The target was the sulfurtransferase complex subunit TusB from Pasteurellaceae.

Target sequence: MLYTFAEASYPEGVLLTYLQQTTSQDAIVLWQDGVYLCVKYPEVFSSLNTSCYALDIDVGARNLYQFVSSIENVKTISLTELVELTEQYFPQLAL

Starting minibinder sequence: NNSNLYMSKAEEFIVEKFKAQVKNIANGEEVDEEELKQNLDGYMSVIKVDDFSLKALKAILKDAKKLDKILGGKSKHVKRFIKKLEKLIKEAQ

Predicted structure:
């Protein structure tokens, strides 16, 4: 399954609940304001056994590249790479 | 399996991250002005999107003023960052 997160905040416990459902067979995409999530909670994202990706244009637009690049388990990806992920992981859960 | 995840408070992490960065610069880490600008802009974007508490803003301001001193008052990016923090603190009171 592809989990896409587009918001900087979720109600308390909701983010953790979704992240806990993911497995090594899933993928996580952070885009739009969702790129803030891994900067805010780097220990959570670095400890996941789920592949995590952040869209480069959204990271760059928010001046977060140096923050995101330092987080283990999170890779910045291009829009082309995002399209490739949507072909590898399905269905998509948009959050 | 991600069943054992936990979350700490985001603003506390950012406060400690900035303090550690200022400490590294005080200990002689090289400073590139363009990288510093981008980094400070990133801190400000996180501070604004997560609406940091007055306590967190004051802690960051204290370390930002320390950074200004370490850099000899010569970084316009640090001075701009300080002005933005002071504005946020005034608005939060």
């Amino acid at each position: 399954m592809l989990y896409t997160f587009a918001e900087a905040s979720y109600p308390e416990g909701v983010l953790l609940t979704y992240l806990q459902q993911t497995t090594s067979q899933d993928a996580i995409v952070l885009w739009q304001d969702g790129v803030y999530l891994c900067v805010k909670y780097p220990e959570v994202f670095s400890s996941l056994n789920t592949s995590c990706y952040a869209l480069d244009i959204d990271v760059g637009a928010r001046n977060l590249y140096q923050f995101v690049s330092s987080i283990e388990n999170v890779k910045t990806i291009s829009l082309t790479e995002l399209v490739e992920l949507t072909e590898q992981y399905f269905p998509q859960l948009a959050l | 399996n991600n069943s054992n995840l936990y979350m700490s408070k985001a603003e506390e992490f950012i406060v400690e991250k900035f303090k550690a960065q200022v400490k590294n610069i005080a200990n002689g880490e090289e400073v590139d002005e363009e990288e510093l600008k981008q980094n400070l802009d990133g801190y400000m974007s996180v501070i604004k999107v997560d609406d940091f508490s007055l306590k967190a803003l004051k802690a960051i301001l204290k370390d930002a003023k320390k950074l200004d001193k370490i850099l000899g008052g010569k970084s316009k990016h640090v001075k701009r960052f300080i002005k933005k923090l002071e504005k946020l603190i005034k608005e939060a009171q």

All structures and effects on binding were computed rather than measured.

The first mutant changed Glu35 to Asn in binder helix 2, where the backbone hydrogen-bonded to target Gln66. According to the prediction, it held the target better than the starting design. The backbone bond persisted, and binder Ser45 exchanged its packing against target Tyr36 for a hydrogen bond, but the contacts at position 35 did not explain the gain. This mutant became the reference, the best design so far, on which further mutations were made and judged.

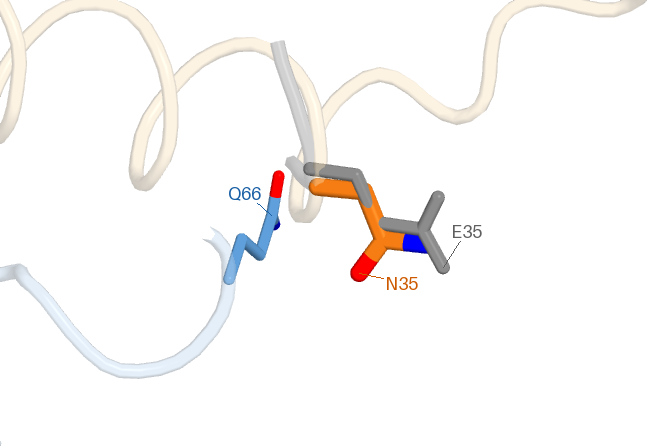
Glu35 to Asn beside target Gln66, with the old side chain in gray, the new one in orange and the target residue in blue. In every panel, a dashed line is a polar contact in that particular model; the discussion ignores those that don't recur across predictions.

Asn4 to Arg and Tyr6 to Val were combined in the binder's N-terminal loop. Asn4 had no persistent partner, while Tyr6 hydrogen-bonded to target Glu43. Calculations indicated that the pair was neutral toward complex formation, and it was not retained. Arg4 also lacked a partner, Val6 only grazed target Val44, and binder Met7 gained contact with target Leu15. The tyrosine's hydrogen bond appeared dispensable, or its loss was offset.

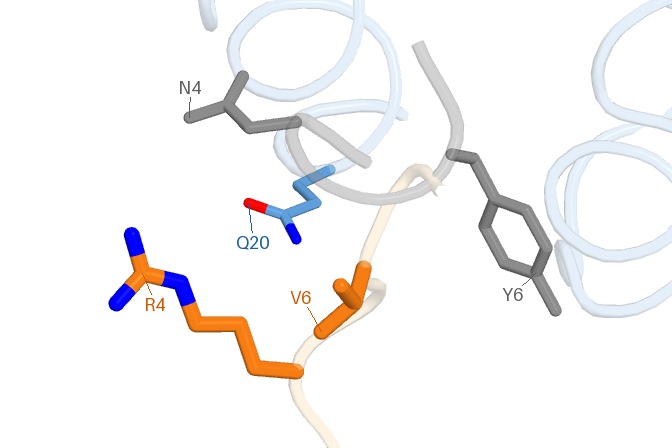
Asn4 to Arg and Tyr6 to Val with target Gln20, the earlier binder superimposed on the new pose.

Phe13 to Asn replaced a helix 1 ring that rested against target Pro42. Recognition of the target was predicted to improve. Asn13 hydrogen-bonded to the backbone of target Lys40, and binder Met7 gained contact with target Leu15. A small amide able to pair with the main chain probably suited this site better than a bulky nonpolar ring. The reference now carried Asn13 and Asn35.

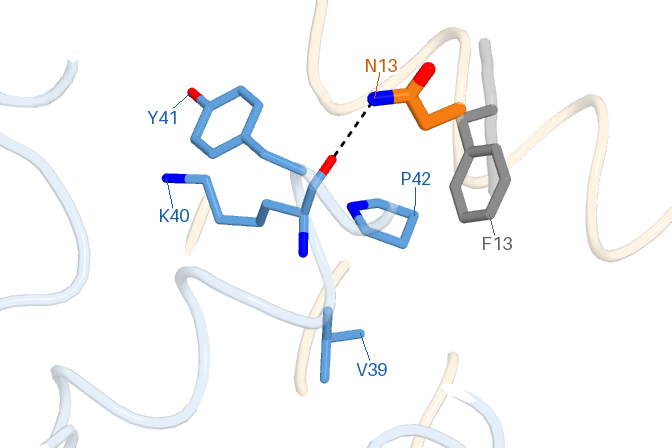
Phe13 to Asn beside target Val39, Lys40, Tyr41 and Pro42.

Arg80 to Lys altered a helix 4 residue with no lasting contact with the target. In a word, the predicted effect was neutral. Lys80 kept the positive charge and likewise stayed off the interface, which plausibly explained the result. Binder Asn2 lost its contacts with target Gln20 and Thr22 at no evident cost. The reference was unchanged.

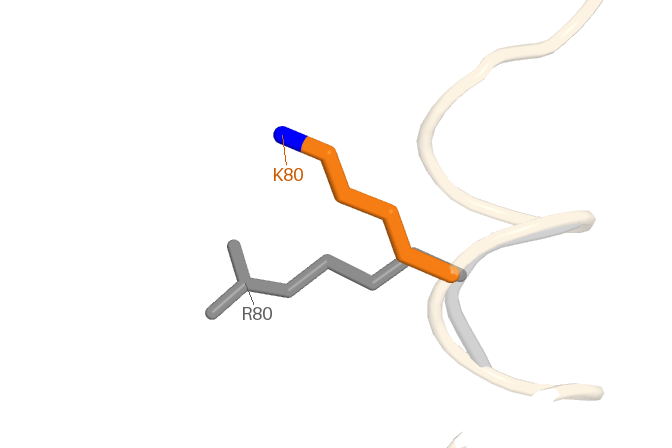
Arg80 to Lys, with no target residue near enough to be drawn.

Tyr43 to Trp enlarged a helix 2 aromatic residue that lay against target Phe67. Predicted affinity declined sharply from the reference, and the mutation was dropped. Trp43 still met Phe67, but hydrogen bonds were lost from binder Asn35 to target Gln66 and from binder Ser45 to target Tyr36. The larger indole may have kept helix 2 from seating closely.

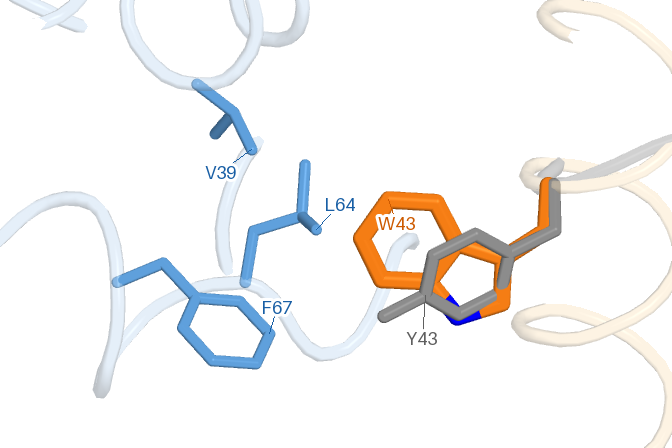
Tyr43 to Trp with target Val39, Leu64 and Phe67, the earlier binder superimposed on the new pose.

Ala10 to Glu and Lys17 to Arg were made together in helix 1, where Ala10 touched target Lys40 and Tyr41, and Lys17 touched target Phe67. The prediction made this mutant far worse at holding the target, and it was set aside. The binder adopted a different pose, with Glu10 keeping the same neighbors and Arg17 reaching target Val39, Leu64 and Phe67. Added bulk at either position could have displaced the helix, but the two effects were not separated.

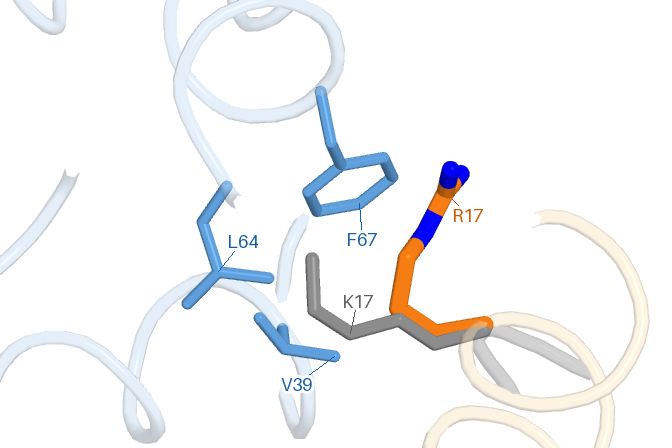
Lys17 to Arg with target Val39, Leu64 and Phe67, the earlier binder superimposed on the new pose.

Ala10 to Gln changed only the small residue facing target Lys40 and Tyr41. Calculations indicated that it strongly disfavored complex formation, so alanine was kept. Gln10 touched the same residues, but the pose shifted and binder Asn2 parted from target Gln20 and Thr22. Because glutamine is uncharged, the likely problem was size, at a site that seemed to fit little more than a methyl group.

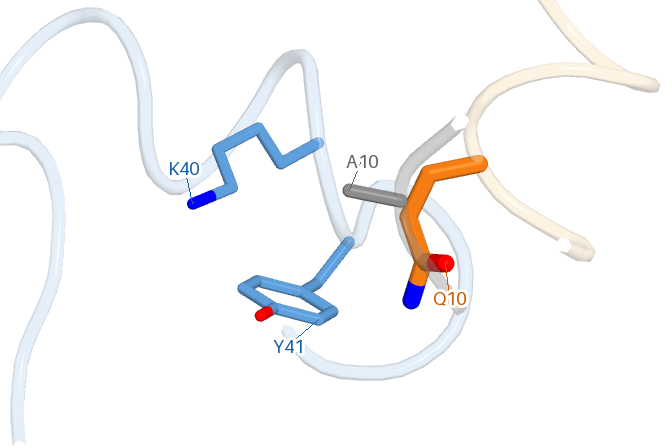
Ala10 to Gln beside target Lys40 and Tyr41.

Ile14 to Phe replaced a helix 1 residue that only brushed target Val39. Recognition was predicted to continue essentially unaltered, and the reference stood. Phe14 lay against target Val39 and Phe67, while binder Asn2 lost target Gln20 and Thr22. The site evidently had room for a ring, although the added nonpolar contact brought no net benefit.

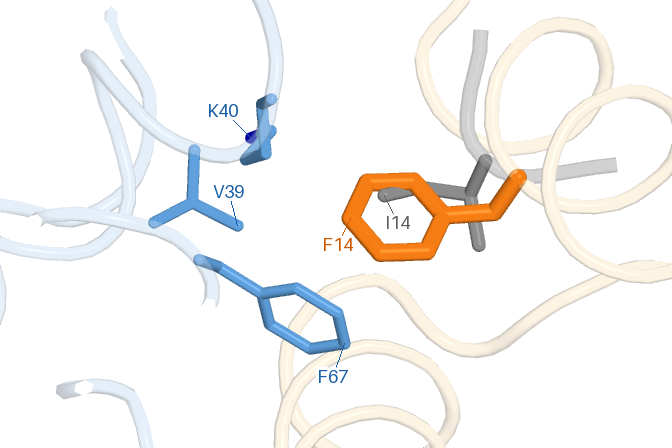
Ile14 to Phe beside target Val39, Lys40 and Phe67.

Asp50 to Arg reversed the charge of a helix 2 residue that lay against target Lys40 and formed a salt bridge with it. In short, the predicted result was far worse, and the mutation was discarded. The mutant could not be placed reliably on the target, so no new contacts could be assigned. Losing the salt bridge and bringing a positive charge toward the lysine were the probable causes.

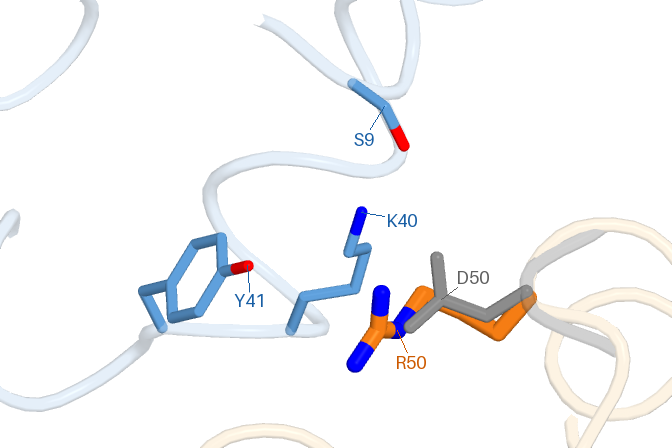
Asp50 to Arg with target Ser9, Lys40 and Tyr41, the mutant superimposed on the earlier design's pose.

Asn2 to Phe was paired with Ala10 to Glu. In the starting complex, Asn2 had touched target Gln20 and Leu48 and hydrogen-bonded to target Thr22, Asn49 and Thr50, while Ala10 faced target Lys40 and Tyr41. Computed affinity declined from the reference, and neither mutation was kept. Phe2 found no stable partner, binder Leu5 lost target Leu16, Leu19 and Gln20, and Glu10 retained the neighbors of alanine. Loosening of the loop, crowding at position 10 or both could have been responsible.

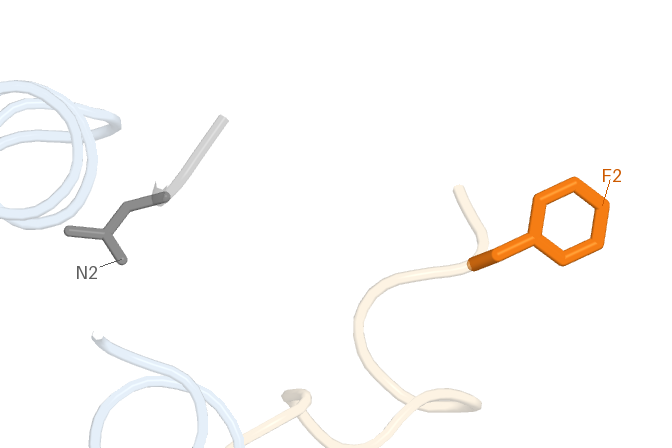
Asn2 to Phe, the earlier binder superimposed on the new pose, with no target residue near enough to be drawn.

Ala10 to Arg placed a long, basic side chain where the methyl group had met target Lys40 and Tyr41. According to the prediction, the binder became far worse at holding the target, and the reference was retained. Arg10 kept both neighbors, but the pose shifted and binder Asn2 lost target Gln20 and Thr22. Repulsion from Lys40 may have contributed, although size better accounted for the declines with acidic, neutral and basic replacements alike.

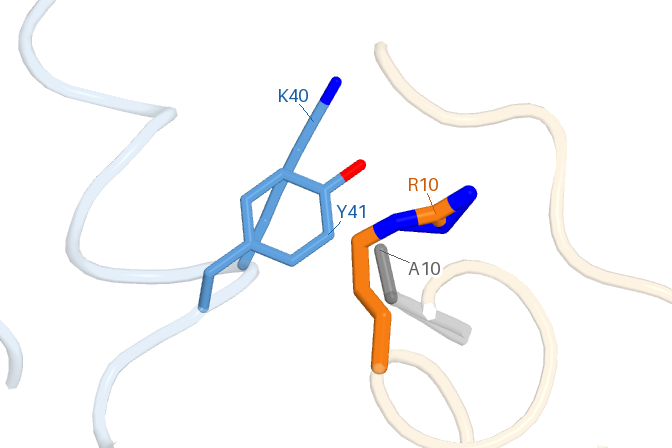
Ala10 to Arg beside target Lys40 and Tyr41.

Val49 to Thr introduced a hydroxyl at a helix 2 position that leaned on target Tyr36. Calculations indicated no appreciable effect on complex formation, and valine stayed. Thr49 preserved the contact and added a hydrogen bond to Tyr36. Elsewhere in the binder, Asn13 bonded to target Glu43, Ser45 settled against target Tyr36, and Asn2 lost target Gln20 and Thr22. Threonine resembles valine in shape, and its new bond may only have repaid the cost of removing water from the hydroxyl.

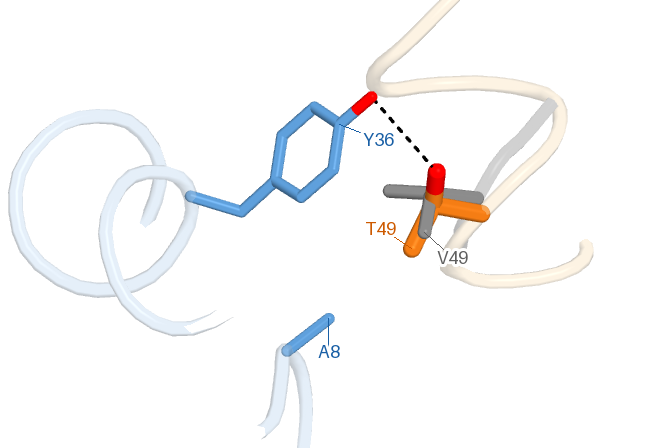
Val49 to Thr beside target Ala8 and Tyr36.

Tyr43 to Phe and Ser45 to Arg were combined in helix 2. Tyr43 contacted target Phe67, and Ser45 hydrogen-bonded to target Tyr36 and the backbone of target Arg62. Recognition was predicted to deteriorate greatly, and the pair was rejected. In a different pose, Phe43 left Phe67 and made a backbone hydrogen bond to Tyr36. Arg45 formed a salt bridge with target Asp33 but lay near the like charge of Arg62. Bulk and repulsion at position 45 were plausible causes, though loss of the tyrosine hydroxyl could not be excluded.

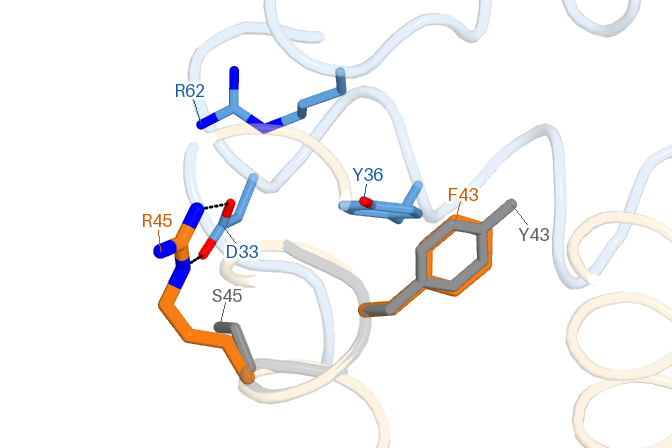
Tyr43 to Phe and Ser45 to Arg with target Asp33, Tyr36 and Arg62, the earlier binder superimposed on the new pose.

Asn1 to Leu was made with Lys17 to Ile. The backbone of Asn1 hydrogen-bonded to target Asn49, and Lys17 lay against target Phe67. Put briefly, the modelled outcome was much worse, and neither was carried forward. The binder docked differently, with Leu1 just skimming target Ser47 and Ile17 meeting target Val39 and Phe67. Both mutants lacking Lys17 had thus changed pose, suggesting that lysine helped orient the binder, but each carried a second mutation.

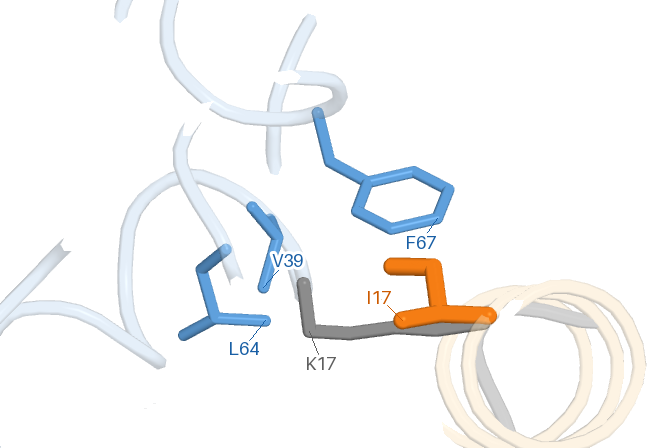
Lys17 to Ile with target Val39, Leu64 and Phe67, the earlier binder superimposed on the new pose.

Asp50 to Ala removed the carboxylate that paired with target Lys40. Predicted affinity fell far below that of the reference, so aspartate remained. Ala50 still touched Lys40, but without a salt bridge, and binder Asn2 lost target Gln20 and Thr22. New contacts from binder Ile14 to target Phe67 and from binder Asn39 to target Gln66 did not compensate. Together with the arginine mutant, this pointed to the negative charge as the important feature of position 50.

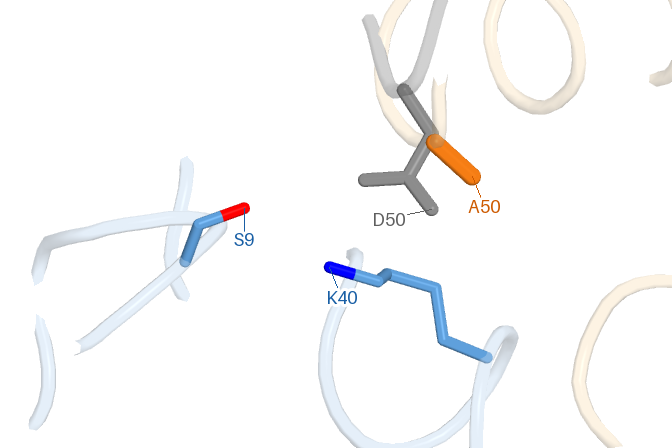
Asp50 to Ala beside target Ser9 and Lys40.

Asn35 to Glu, which restored the starting residue, was combined with Arg80 to Lys. The backbone of Asn35 hydrogen-bonded to target Gln66, whereas Arg80 had no regular partner on the target. Calculations indicated that the pair favored complex formation, and it became the reference. Glu35 kept the backbone bond, Lys80 stayed off the interface, and binder Ser45 gained packing against target Tyr36. These contacts did not clearly explain the gain. Since Lys80 alone had been neutral and Asn35 had earlier been preferred, the effect of position 35 may have depended on the rest of the sequence.

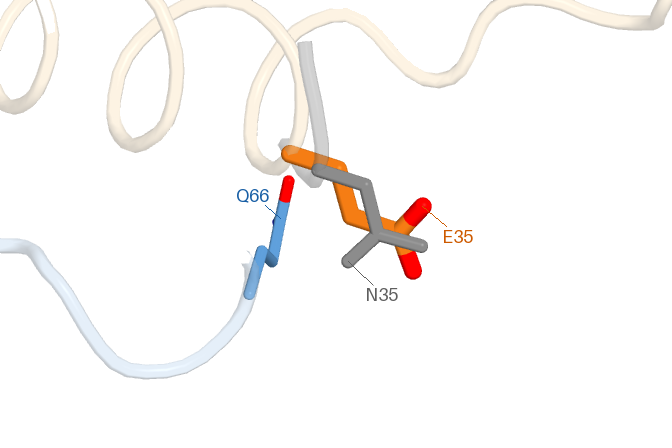
Asn35 to Glu beside target Gln66.

This last mutant was the best overall. It differed from the start only by Phe13 to Asn and Arg80 to Lys, yet was predicted to bind far better, with a confidently modelled interface.

Final sequence: NNSNLYMSKAEENIVEKFKAQVKNIANGEEVDEEELKQNLDGYMSVIKVDDFSLKALKAILKDAKKLDKILGGKSKHVKKFIKKLEKLIKEAQ

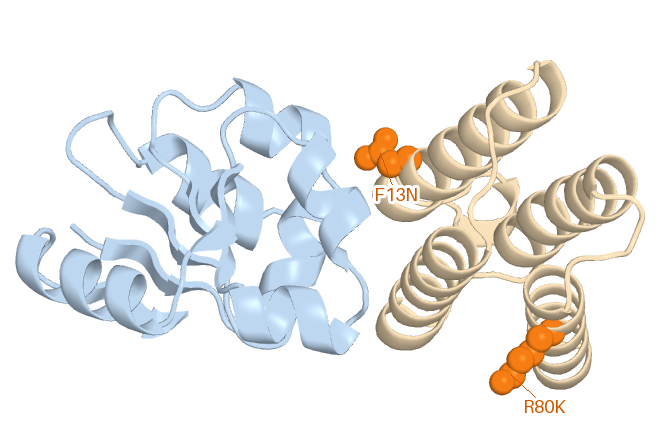
The final complex, with the target in pale blue, the binder in pale orange and the side chains that differ from the start as orange spheres.

Overall, the predictions favored a binder that engaged TusB through helices 1 and 2, with the N-terminal loop absent from the final interface. The clearest preferences surrounded target Lys40: an acidic Asp50 for its charge, a small Ala10 against it and target Tyr41, and a polar Asn13 for its backbone. Target Phe67 was best served by binder Tyr43 and, less certainly, Lys17. Compact side chains at binder Ser45, Val46 and Val49 covered target Tyr36, with threonine tolerated at position 49. Binder Asn39 and the backbone of Glu35 bonded to target Gln66, and binder Asp41 met target Asn63. The predictions argued against long side chains at binder position 10, tryptophan at 43, loss of the acid at 50 and, on the evidence of double mutants only, arginine at 45 or replacement of Lys17.